A minibinder against a Pseudonocardiales RNA 2',3'-cyclic phosphodiesterase

An arginine stood out from one strand of the target, the RNA 2',3'-cyclic phosphodiesterase of Pseudonocardiales, and a 66-residue starting minibinder met it with a cluster of acidic side chains. All complexes here were modelled and all binding outcomes predicted from them, not measured.

Target sequence: MRLFTALWPPREVVEALAAAVDAHPPWHPDGAWRPVDPGSWHLTLCFHGEDDAATRARELDRAFAGATAPRLRLAGTGTFPGVVWAGVAPPGALADLAVRAGADPSAFRAHLTLARRSRRDRDRPELAPGRPADRRSAPVEGRYWTPTEVLLVGSEPGGRYTPVHRVPLG

Starting binder: SRAARLLERMSPEQRIELFYELINEILDGEASEDAIEVFEILVARGPINVDVEEVQEALEELERRR

Computed backbone of the complex, before any changes:
Amino acid sequence: MRLFTALWPPREVVEALAAAVDAHPPWHPDGAWRPVDPGSWHLTLCFHGEDDAATRARELDRAFAGATAPRLRLAGTGTFPGVVWAGVAPPGALADLAVRAGADPSAFRAHLTLARRSRRDRDRPELAPGRPADRRSAPVEGRYWTPTEVLLVGSEPGGRYTPVHRVPLG
Amino acid sequence: SRAARLLERMSPEQRIELFYELINEILDGEASEDAIEVFEILVARGPINVDVEEVQEALEELERRR
Repeated sequence: MRLFTALWPPREVVEALAAAVDAHPPWHPDGAWRPVDPGSWHLTLCFHGEDDAATRARELDRAFAGATAPRLRLAGTGTFPGVVWAGVAPPGALADLAVRAGADPSAFRAHLTLARRSRRDRDRPELAPGRPADRRSAPVEGRYWTPTEVLLVGSEPGGRYTPVHRVPLG
Repeated sequence: SRAARLLERMSPEQRIELFYELINEILDGEASEDAIEVFEILVARGPINVDVEEVQEALEELERRR
């Protein structure tokens, strides 16, 4: 089973972001971008790959002992190849949690994926690549929250996510 | 390996951008054997902050081609 450690934003944050994205999608409306379902919106701290859930859960319990819950908000938008995302403010808000989850701090960039662009869509010339203006045309300005837990999540084919362990943040 | 040594010299931003570029090359059917090797090293090293769904799609595409 492929595992990752992540934060899920609270319902009120998800609802506010969904309204903002509906009003001003930060991607070109060319049909090539597939929006992520708001119920699946998350902030990945560390991708573990194929891993043993019981062993990983025990390691997370130890690693997060004494962790301070950060105060953060969703803010700004950006891209990686084939991905449009919402950013996190302040920029270092998730750094400690990511390191505790096992991330290499030199390979961590906090982001929440809003939309993806598949290979099939890129093979359709009429669905030209996303426009730069769409990536910046509607800045995300979310409310602050303090996460209450970190999730260890199993990833299933077809994008299904199954929580397998929860670590409370104090 | 030579690929692993090259990765050690890259910045964090460079590694993340490379990982997504390799995913896209695999999904587009354009990835060379070297590109696939680098992708597999990145996946095997684990703890990389990338979108899990994109990694899964790329791995499934590679399995289809065997």

That arginine was Arg116, paired with binder Asp51, Glu53 and Glu54. The binder's helix 2 lay over target Phe80 and Pro81, its loop ran past Phe108 and Arg109, and its helix 4 covered Arg2, Phe4 and Phe47. Each mutant was made from, and compared with, the best design so far, called the parent. All changes were in the binder.

Mutant 1. L27F and L59P replaced leucines that rested on target Arg119 from helix 2 and on target Arg2 from helix 4. The pair was predicted to weaken binding and was dropped. No reliable pose emerged. Proline may have disrupted helix 4, or the phenyl ring may have fitted poorly, but the effects could not be separated.

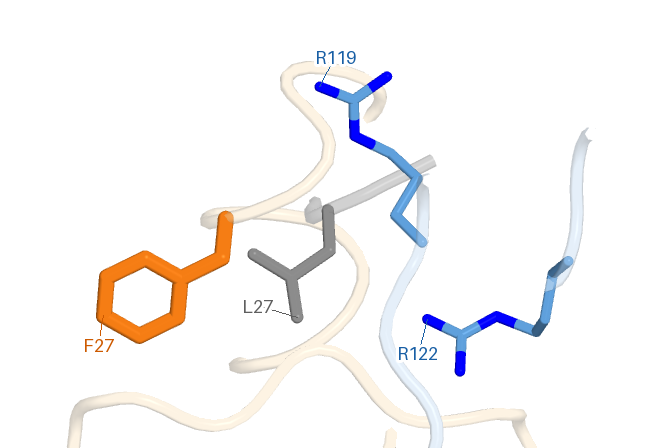
L27F, overlaid on the parent's pose near target Arg119 and Arg122, with the old side chain gray, the new one orange and target residues blue. Each close-up shows one of several predicted models, with close polar atoms joined by dashes; the description keeps to bonds found in a majority of the models.

Mutant 2. N24L removed a helix 2 amide that hydrogen-bonded to target Arg122. N49A trimmed a loop residue that lay on target Phe108 and Arg109 and bonded to the latter's backbone. The changes were predicted to be harmless but no improvement, so the parent stayed. Leu24 settled on target Pro81 and Gly82, and Ala49 still reached Phe108. New packing may have offset the lost hydrogen bonds.

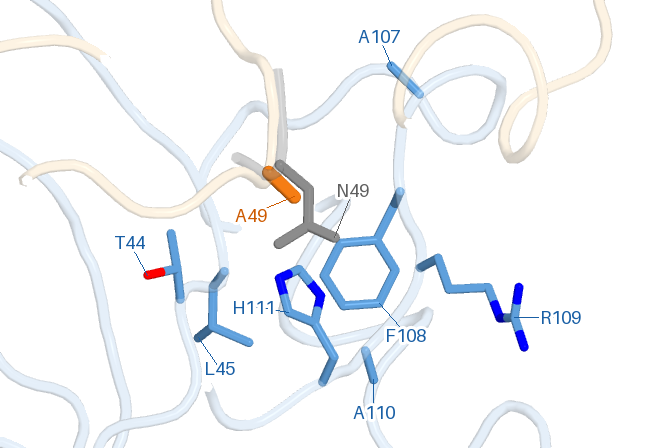
N49A amid target residues including Thr44, Phe108 and Arg109.

Mutant 3. N49E and D51E lengthened two loop residues. Asn49 had contacted target Phe108 and Arg109, while Asp51 had hydrogen-bonded to Thr113 and formed a salt bridge with Arg116. This combination was computed to be unfavorable and was set aside. The binder could not be placed with confidence, so it remained a guess that the glutamates were too long for the loop's close polar contacts.

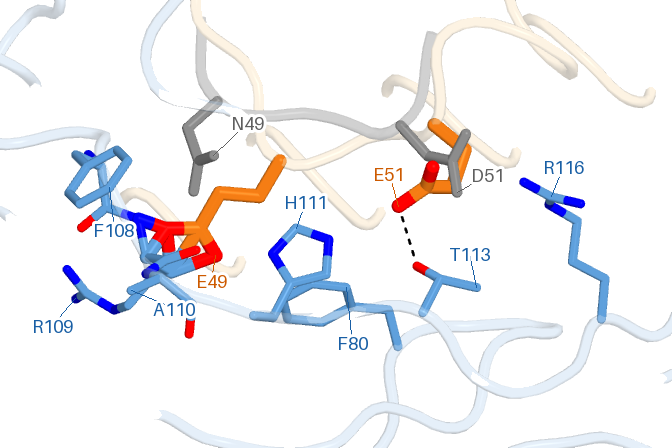
N49E and D51E with target Phe108, Arg109, Thr113 and Arg116.

Mutant 4. E13Q neutralized a helix 2 residue that grazed target Arg109, and G46D added a side chain where the loop brushed target Phe47. Predicted binding was essentially unchanged, and the parent was kept. Gln13 hydrogen-bonded to Arg109, whereas Asp46 found no lasting partner. Both positions seemed peripheral.

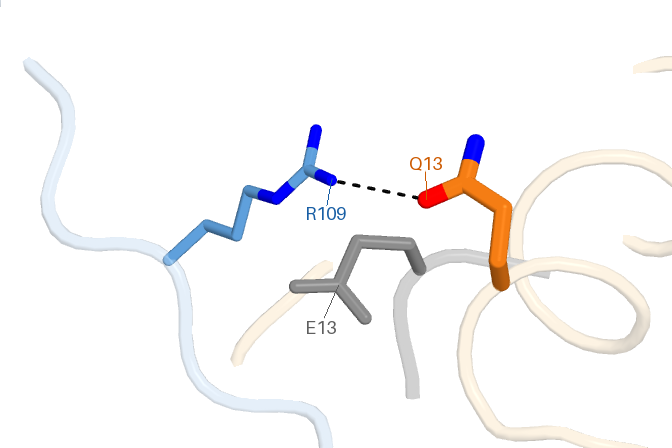
E13Q beside target Arg109.

Mutant 5. I16L reshaped a helix 2 side chain seated on target Phe80, Ala107 and Phe108. E57K reversed a helix 4 charge that had no steady partner. The mutant was expected neither to help nor to hurt, and was not adopted. Leu16 kept Phe80 and now met target Arg109 and His111, while Lys57 stayed unengaged. A similar hydrophobe apparently served as well at position 16.

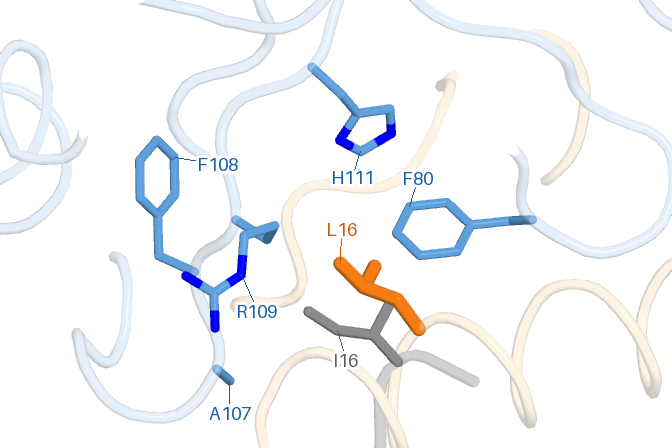
I16L among target Phe80, Ala107, Phe108, Arg109 and His111.

Mutant 6. P12S and I16Y both fell in helix 2, where Pro12 leaned on target Ser106 and Ile16 on Phe80, Ala107 and Phe108. The computed effect was neutral, leaving the parent in place. Ser12 hydrogen-bonded to the Ser106 backbone. Tyr16 packed against target Phe80 and Arg109 and bonded to the Ala107 backbone, suggesting room for a ring that kept Phe80 covered.

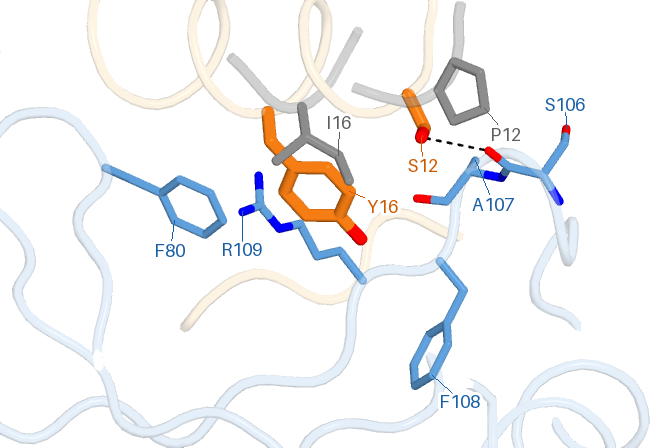
I16Y and P12S near target Phe80, Ser106, Ala107 and Arg109.

Mutant 7. In helix 4, V55Y enlarged a residue lying against target Phe47, and E60L replaced one that only skimmed target Pro157. Together they were predicted to diminish binding, and neither was kept. Modelling gave no trustworthy complex. Tyrosine might have crowded Phe47, although an effect of Leu60 could not be excluded.

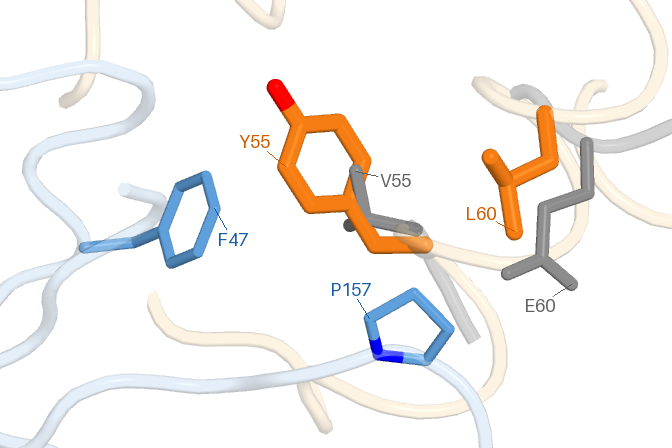
V55Y and E60L with target Phe47 and Pro157.

Mutant 8. E21S shortened a helix 2 residue touching target Pro81, and N24F replaced the nearby hydrogen-bond partner of target Arg122. The pair was predicted to be harmless, without displacing the parent. Ser21 nearly lost Pro81, while Phe24 lay against target Gly82 and Arg122. As with leucine earlier, a nonpolar side chain seemed an adequate substitute at position 24.

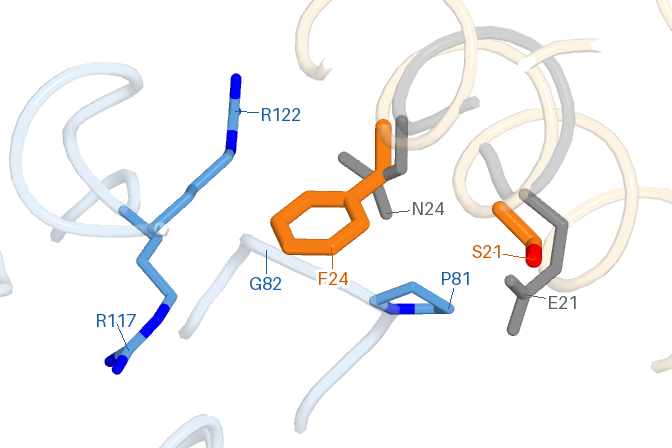
N24F and E21S near target Pro81, Gly82 and Arg122.

Mutant 9. L27W put an indole in place of the helix 2 leucine on target Arg119. V52I extended the first residue of helix 4, which sat on target Phe4 and Phe47. These changes were expected to hurt and were discarded. There was no dependable pose to inspect. Both mutants with an aromatic residue at position 27 had now fared poorly, hinting at limited room, but each carried a second change.

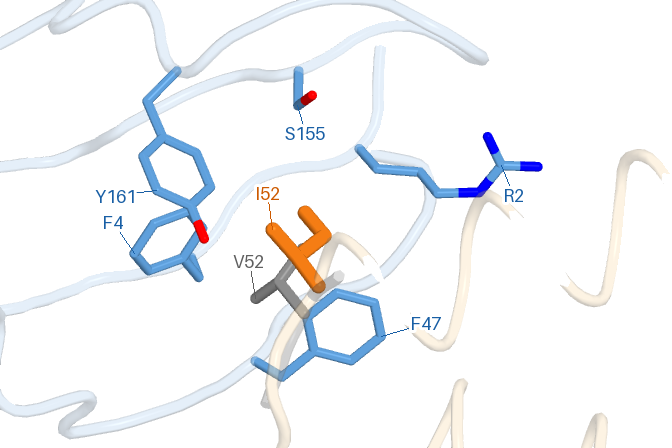
V52I with target Arg2, Phe4, Phe47, Ser155 and Tyr161.

Mutant 10. V50Q altered a loop residue in faint contact with target Thr44. Q56M replaced a helix 4 amide that lay on target Arg2 and hydrogen-bonded to Ser155. Binding was computed to stay about level, and the parent stood. Gln50 engaged target Thr44, Phe108 and His111, and Met56 packed against Arg2, Phe47 and Ser155. These gains may have been cancelled by loss of the Ser155 hydrogen bonds and of binder Arg15's salt bridge to target Asp104.

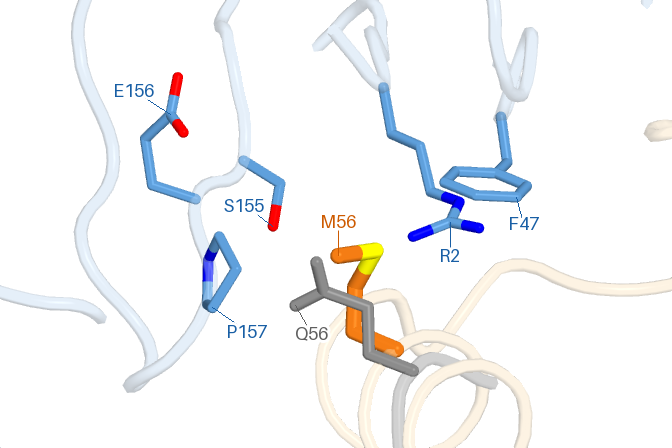
Q56M near target Arg2, Phe47 and Ser155.

Mutant 11. V52P and E53Q changed the start of helix 4, where Val52 covered target Phe4 and Phe47 and Glu53 paired with Arg116. The mutant was predicted to strengthen binding and became the parent. Pro52 kept both phenylalanines, and Gln53 rested on target Arg116 and Gly159. Binder Glu57 gained a salt bridge to Arg116 as Asp51 lost its own, and Tyr20 hydrogen-bonded to target His111. Proline often suits a helix's first turn and may have steadied this one, though neither change was tested alone.

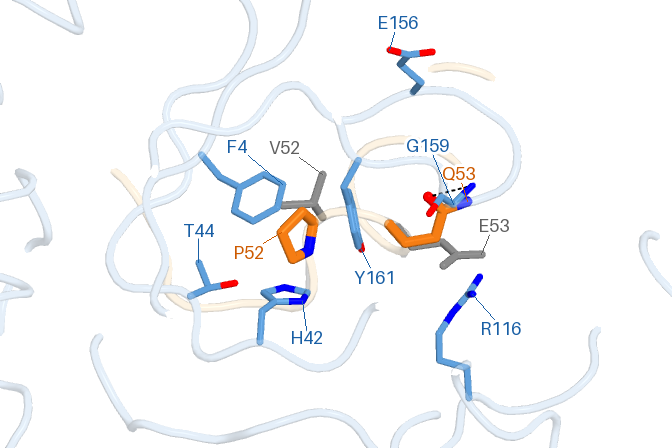
V52P and E53Q with target residues including Phe4, Arg116 and Gly159.

Mutant 12. V50P replaced the loop valine, which only brushed target Thr44 and His111. Q56E charged a helix 4 residue that in this parent leaned on target Glu156. The pair was predicted to boost binding greatly, and both changes were carried forward. Pro50 lay on target Phe47, while Glu56 contacted Ser155 and formed a salt bridge with Arg2. Binder Glu57 also paired with target Arg34. A charge pair that neither glutamine nor methionine could offer, and a stiffer loop, were both plausible contributors.

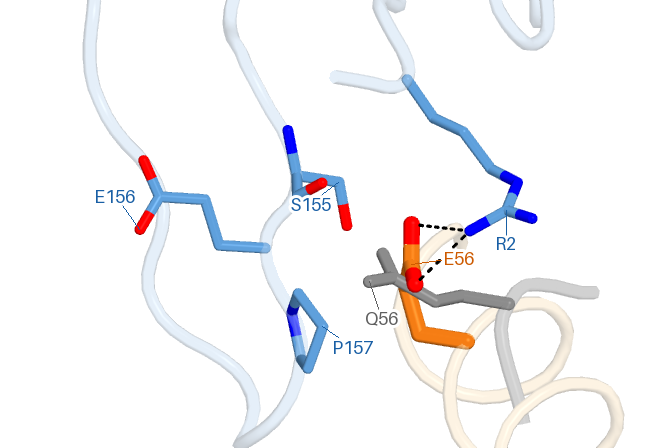
Q56E beside target Arg2, Ser155, Glu156 and Pro157.

Mutant 13. P47G changed a loop proline that by now scarcely reached target Asp104 and Ala107. Q53W enlarged a helix 4 residue with only glancing contacts to target Arg116, Gly159 and Tyr161. This was computed to be favorable, giving a new parent. Gly47 made backbone-to-backbone hydrogen bonds with target Phe47 and Asp104, and Trp53 spread over Arg116, Gly158 and Gly159. Glycine supplies the backbone NH that proline lacks, and a flat indole suits arginine and exposed glycine backbone, so either or both could have contributed.

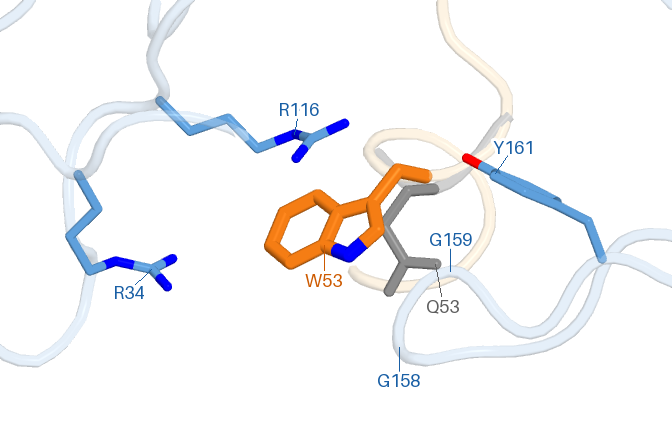
Q53W with target Arg34, Arg116, Gly158, Gly159 and Tyr161.

Mutant 14. D51T removed the loop carboxylate that held target Thr113 and Arg116, and W53D put an acid in place of the indole on Arg116, Gly158 and Gly159. The result was predicted to be very harmful, and the parent was retained. Thr51 kept the Thr113 hydrogen bond but not the salt bridge. Asp53 paired with Arg116 and bonded to target Gly159 and Tyr161. Those new polar contacts apparently could not make up for the ring, the charge at position 51, or both.

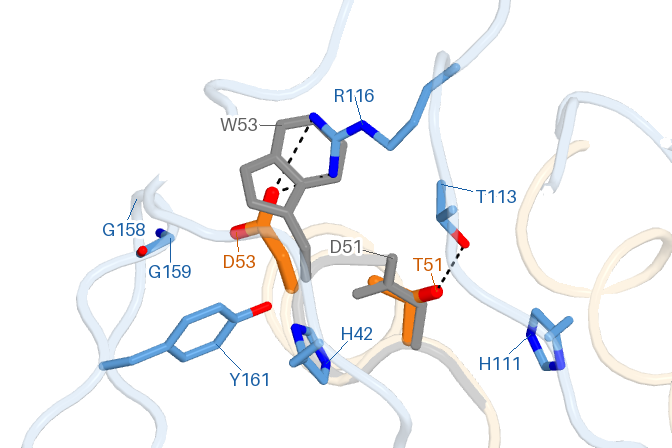
W53D and D51T near target Thr113, Arg116, Gly159 and Tyr161.

Mutant 15. I16Q made a polar residue of the helix 2 isoleucine, now on target Phe80, Arg109 and His111. D51S shortened the loop's partner for target Thr113 and Arg116. The changes were expected to hurt badly and were rejected. Gln16 retained only Phe80, Ser51 hardly reached Thr113, and binder Tyr20 lost its hydrogen bond to His111. Helix 2 and the loop had probably both loosened their hold.

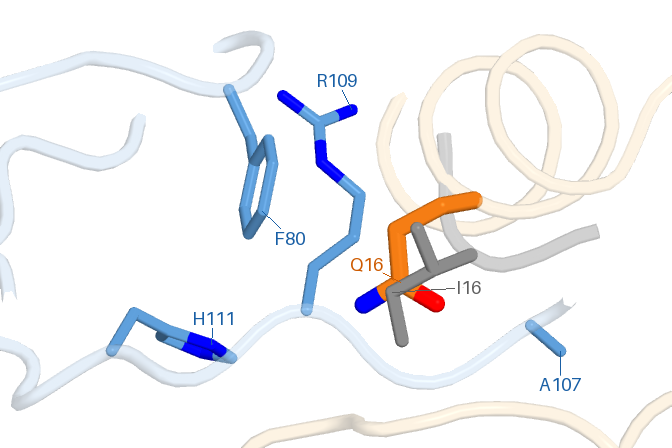
I16Q among target Phe80, Ala107, Arg109 and His111.

Mutant 16. W53E and E56Q restored two starting residues in helix 4. Trp53 had covered target Arg116, Gly158 and Gly159, while Glu56 had paired with Arg2, bonded to Ser155 and touched Glu156 and Pro157. The reversion was predicted to weaken binding sharply and was not kept. Glu53 formed a salt bridge with Arg116 but left the glycines, and Gln56 made just a hydrogen bond to Arg2. The ring and the Arg2 charge pair seemed important as a set, with their shares unresolved.

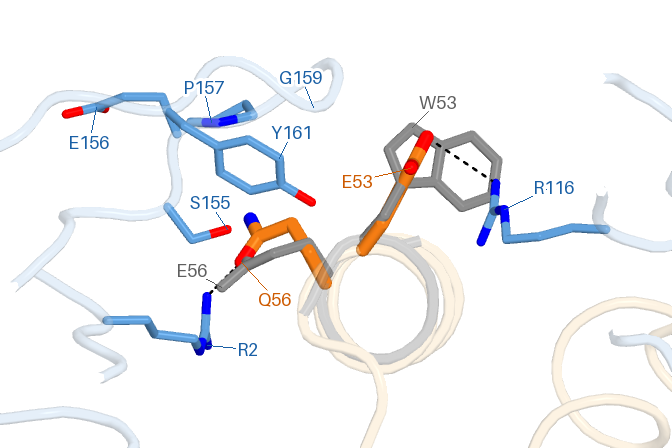
E56Q and W53E with target Arg2, Arg116, Ser155 and Gly159.

Mutant 17. I16S shrank the helix 2 side chain on target Phe80, Arg109 and His111. E57T replaced a helix 4 glutamate bonded to the backbone of target Gly158. The pair was computed to be strongly unfavorable, so the parent remained. Ser16 only grazed Phe80 and Arg109, Thr57 had no stable contact, and binder Tyr20 again lost its His111 bond. Lost hydrophobic bulk at position 16 fitted the results with leucine, tyrosine and glutamine, though Thr57 may have added to the cost.

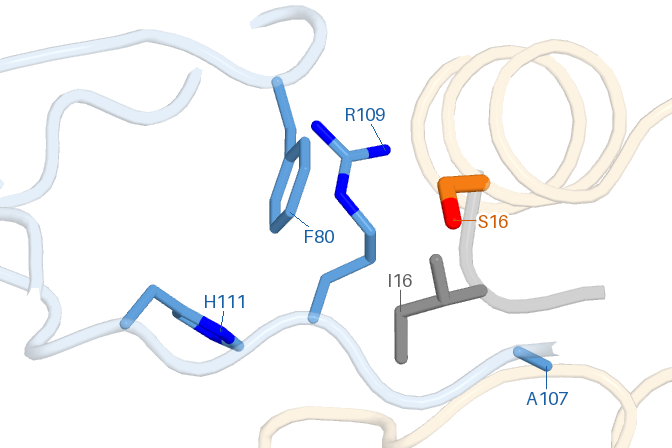
I16S near target Phe80, Ala107, Arg109 and His111.

Mutant 18. Y20M removed the helix 2 ring that lay on target Phe80, Pro81 and Val83 and hydrogen-bonded to His111. G46V added bulk where the loop lightly touched target Phe47 and His48. These changes were predicted to diminish binding severely and were dropped. No convincing pose was available to explain why. Loss of the tyrosine was a reasonable suspect, since position 46 had accepted aspartate, but branched valine could have strained the since-altered loop.

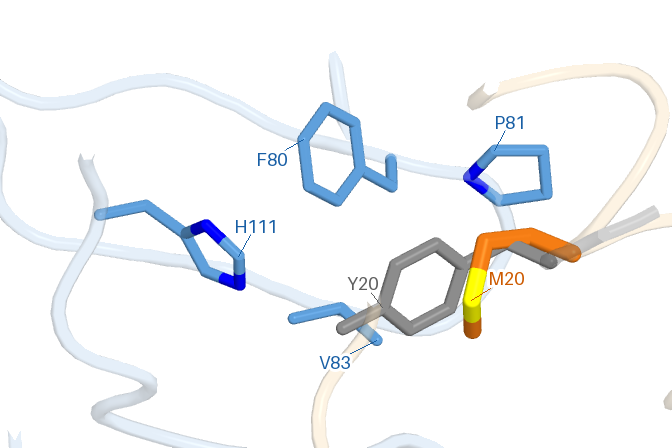
Y20M with target Phe80, Pro81, Val83 and His111.

The best design was mutant 13, which carried P47G, V50P, V52P, E53W and Q56E relative to the start. It was predicted to bind far better than the starting design, and its interface was modelled with confidence.

Final binder: SRAARLLERMSPEQRIELFYELINEILDGEASEDAIEVFEILVARGGINPDPWEVEEALEELERRR

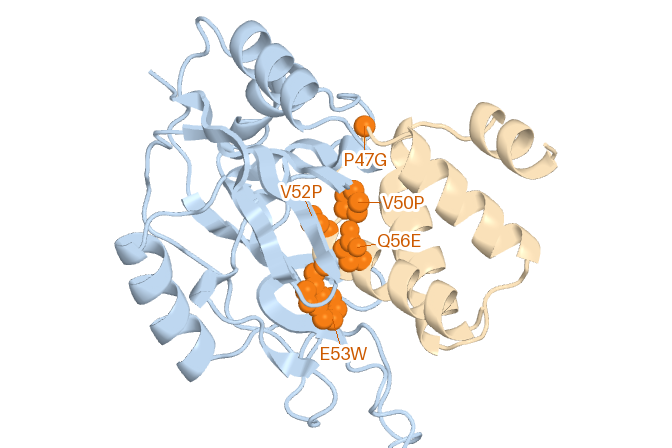
The whole final complex, with the target pale blue, the binder pale orange and side chains that differ from the start as orange spheres.

Because changes always came in pairs, the preferences of single positions were inferred. In helix 4, the predictions favored proline at 52 against target Phe4, tryptophan at 53 across Arg116, Gly158 and Gly159, and glutamate at 56 facing Arg2 and Ser155. Binder Glu54 on Arg116 and Val55 on target Phe47 completed that face. In the loop, they favored glycine at 47 for backbone pairing, proline at 50 on Phe47, and aspartate at 51 between target Thr113 and Arg116. In helix 2, they favored a sizeable hydrophobic or aromatic residue at 16 and tyrosine at 20, both over target Phe80, while positions 12, 13, 21 and 24 tolerated the substitutions tried.

The predictions argued against serine or glutamine at 16, replacing Asp51 even with glutamate, and trading Trp53 for an acid or Glu56 for an amide. More tentatively, they disfavored aromatic residues at 27 or 55, methionine at 20, and proline deep within helix 4.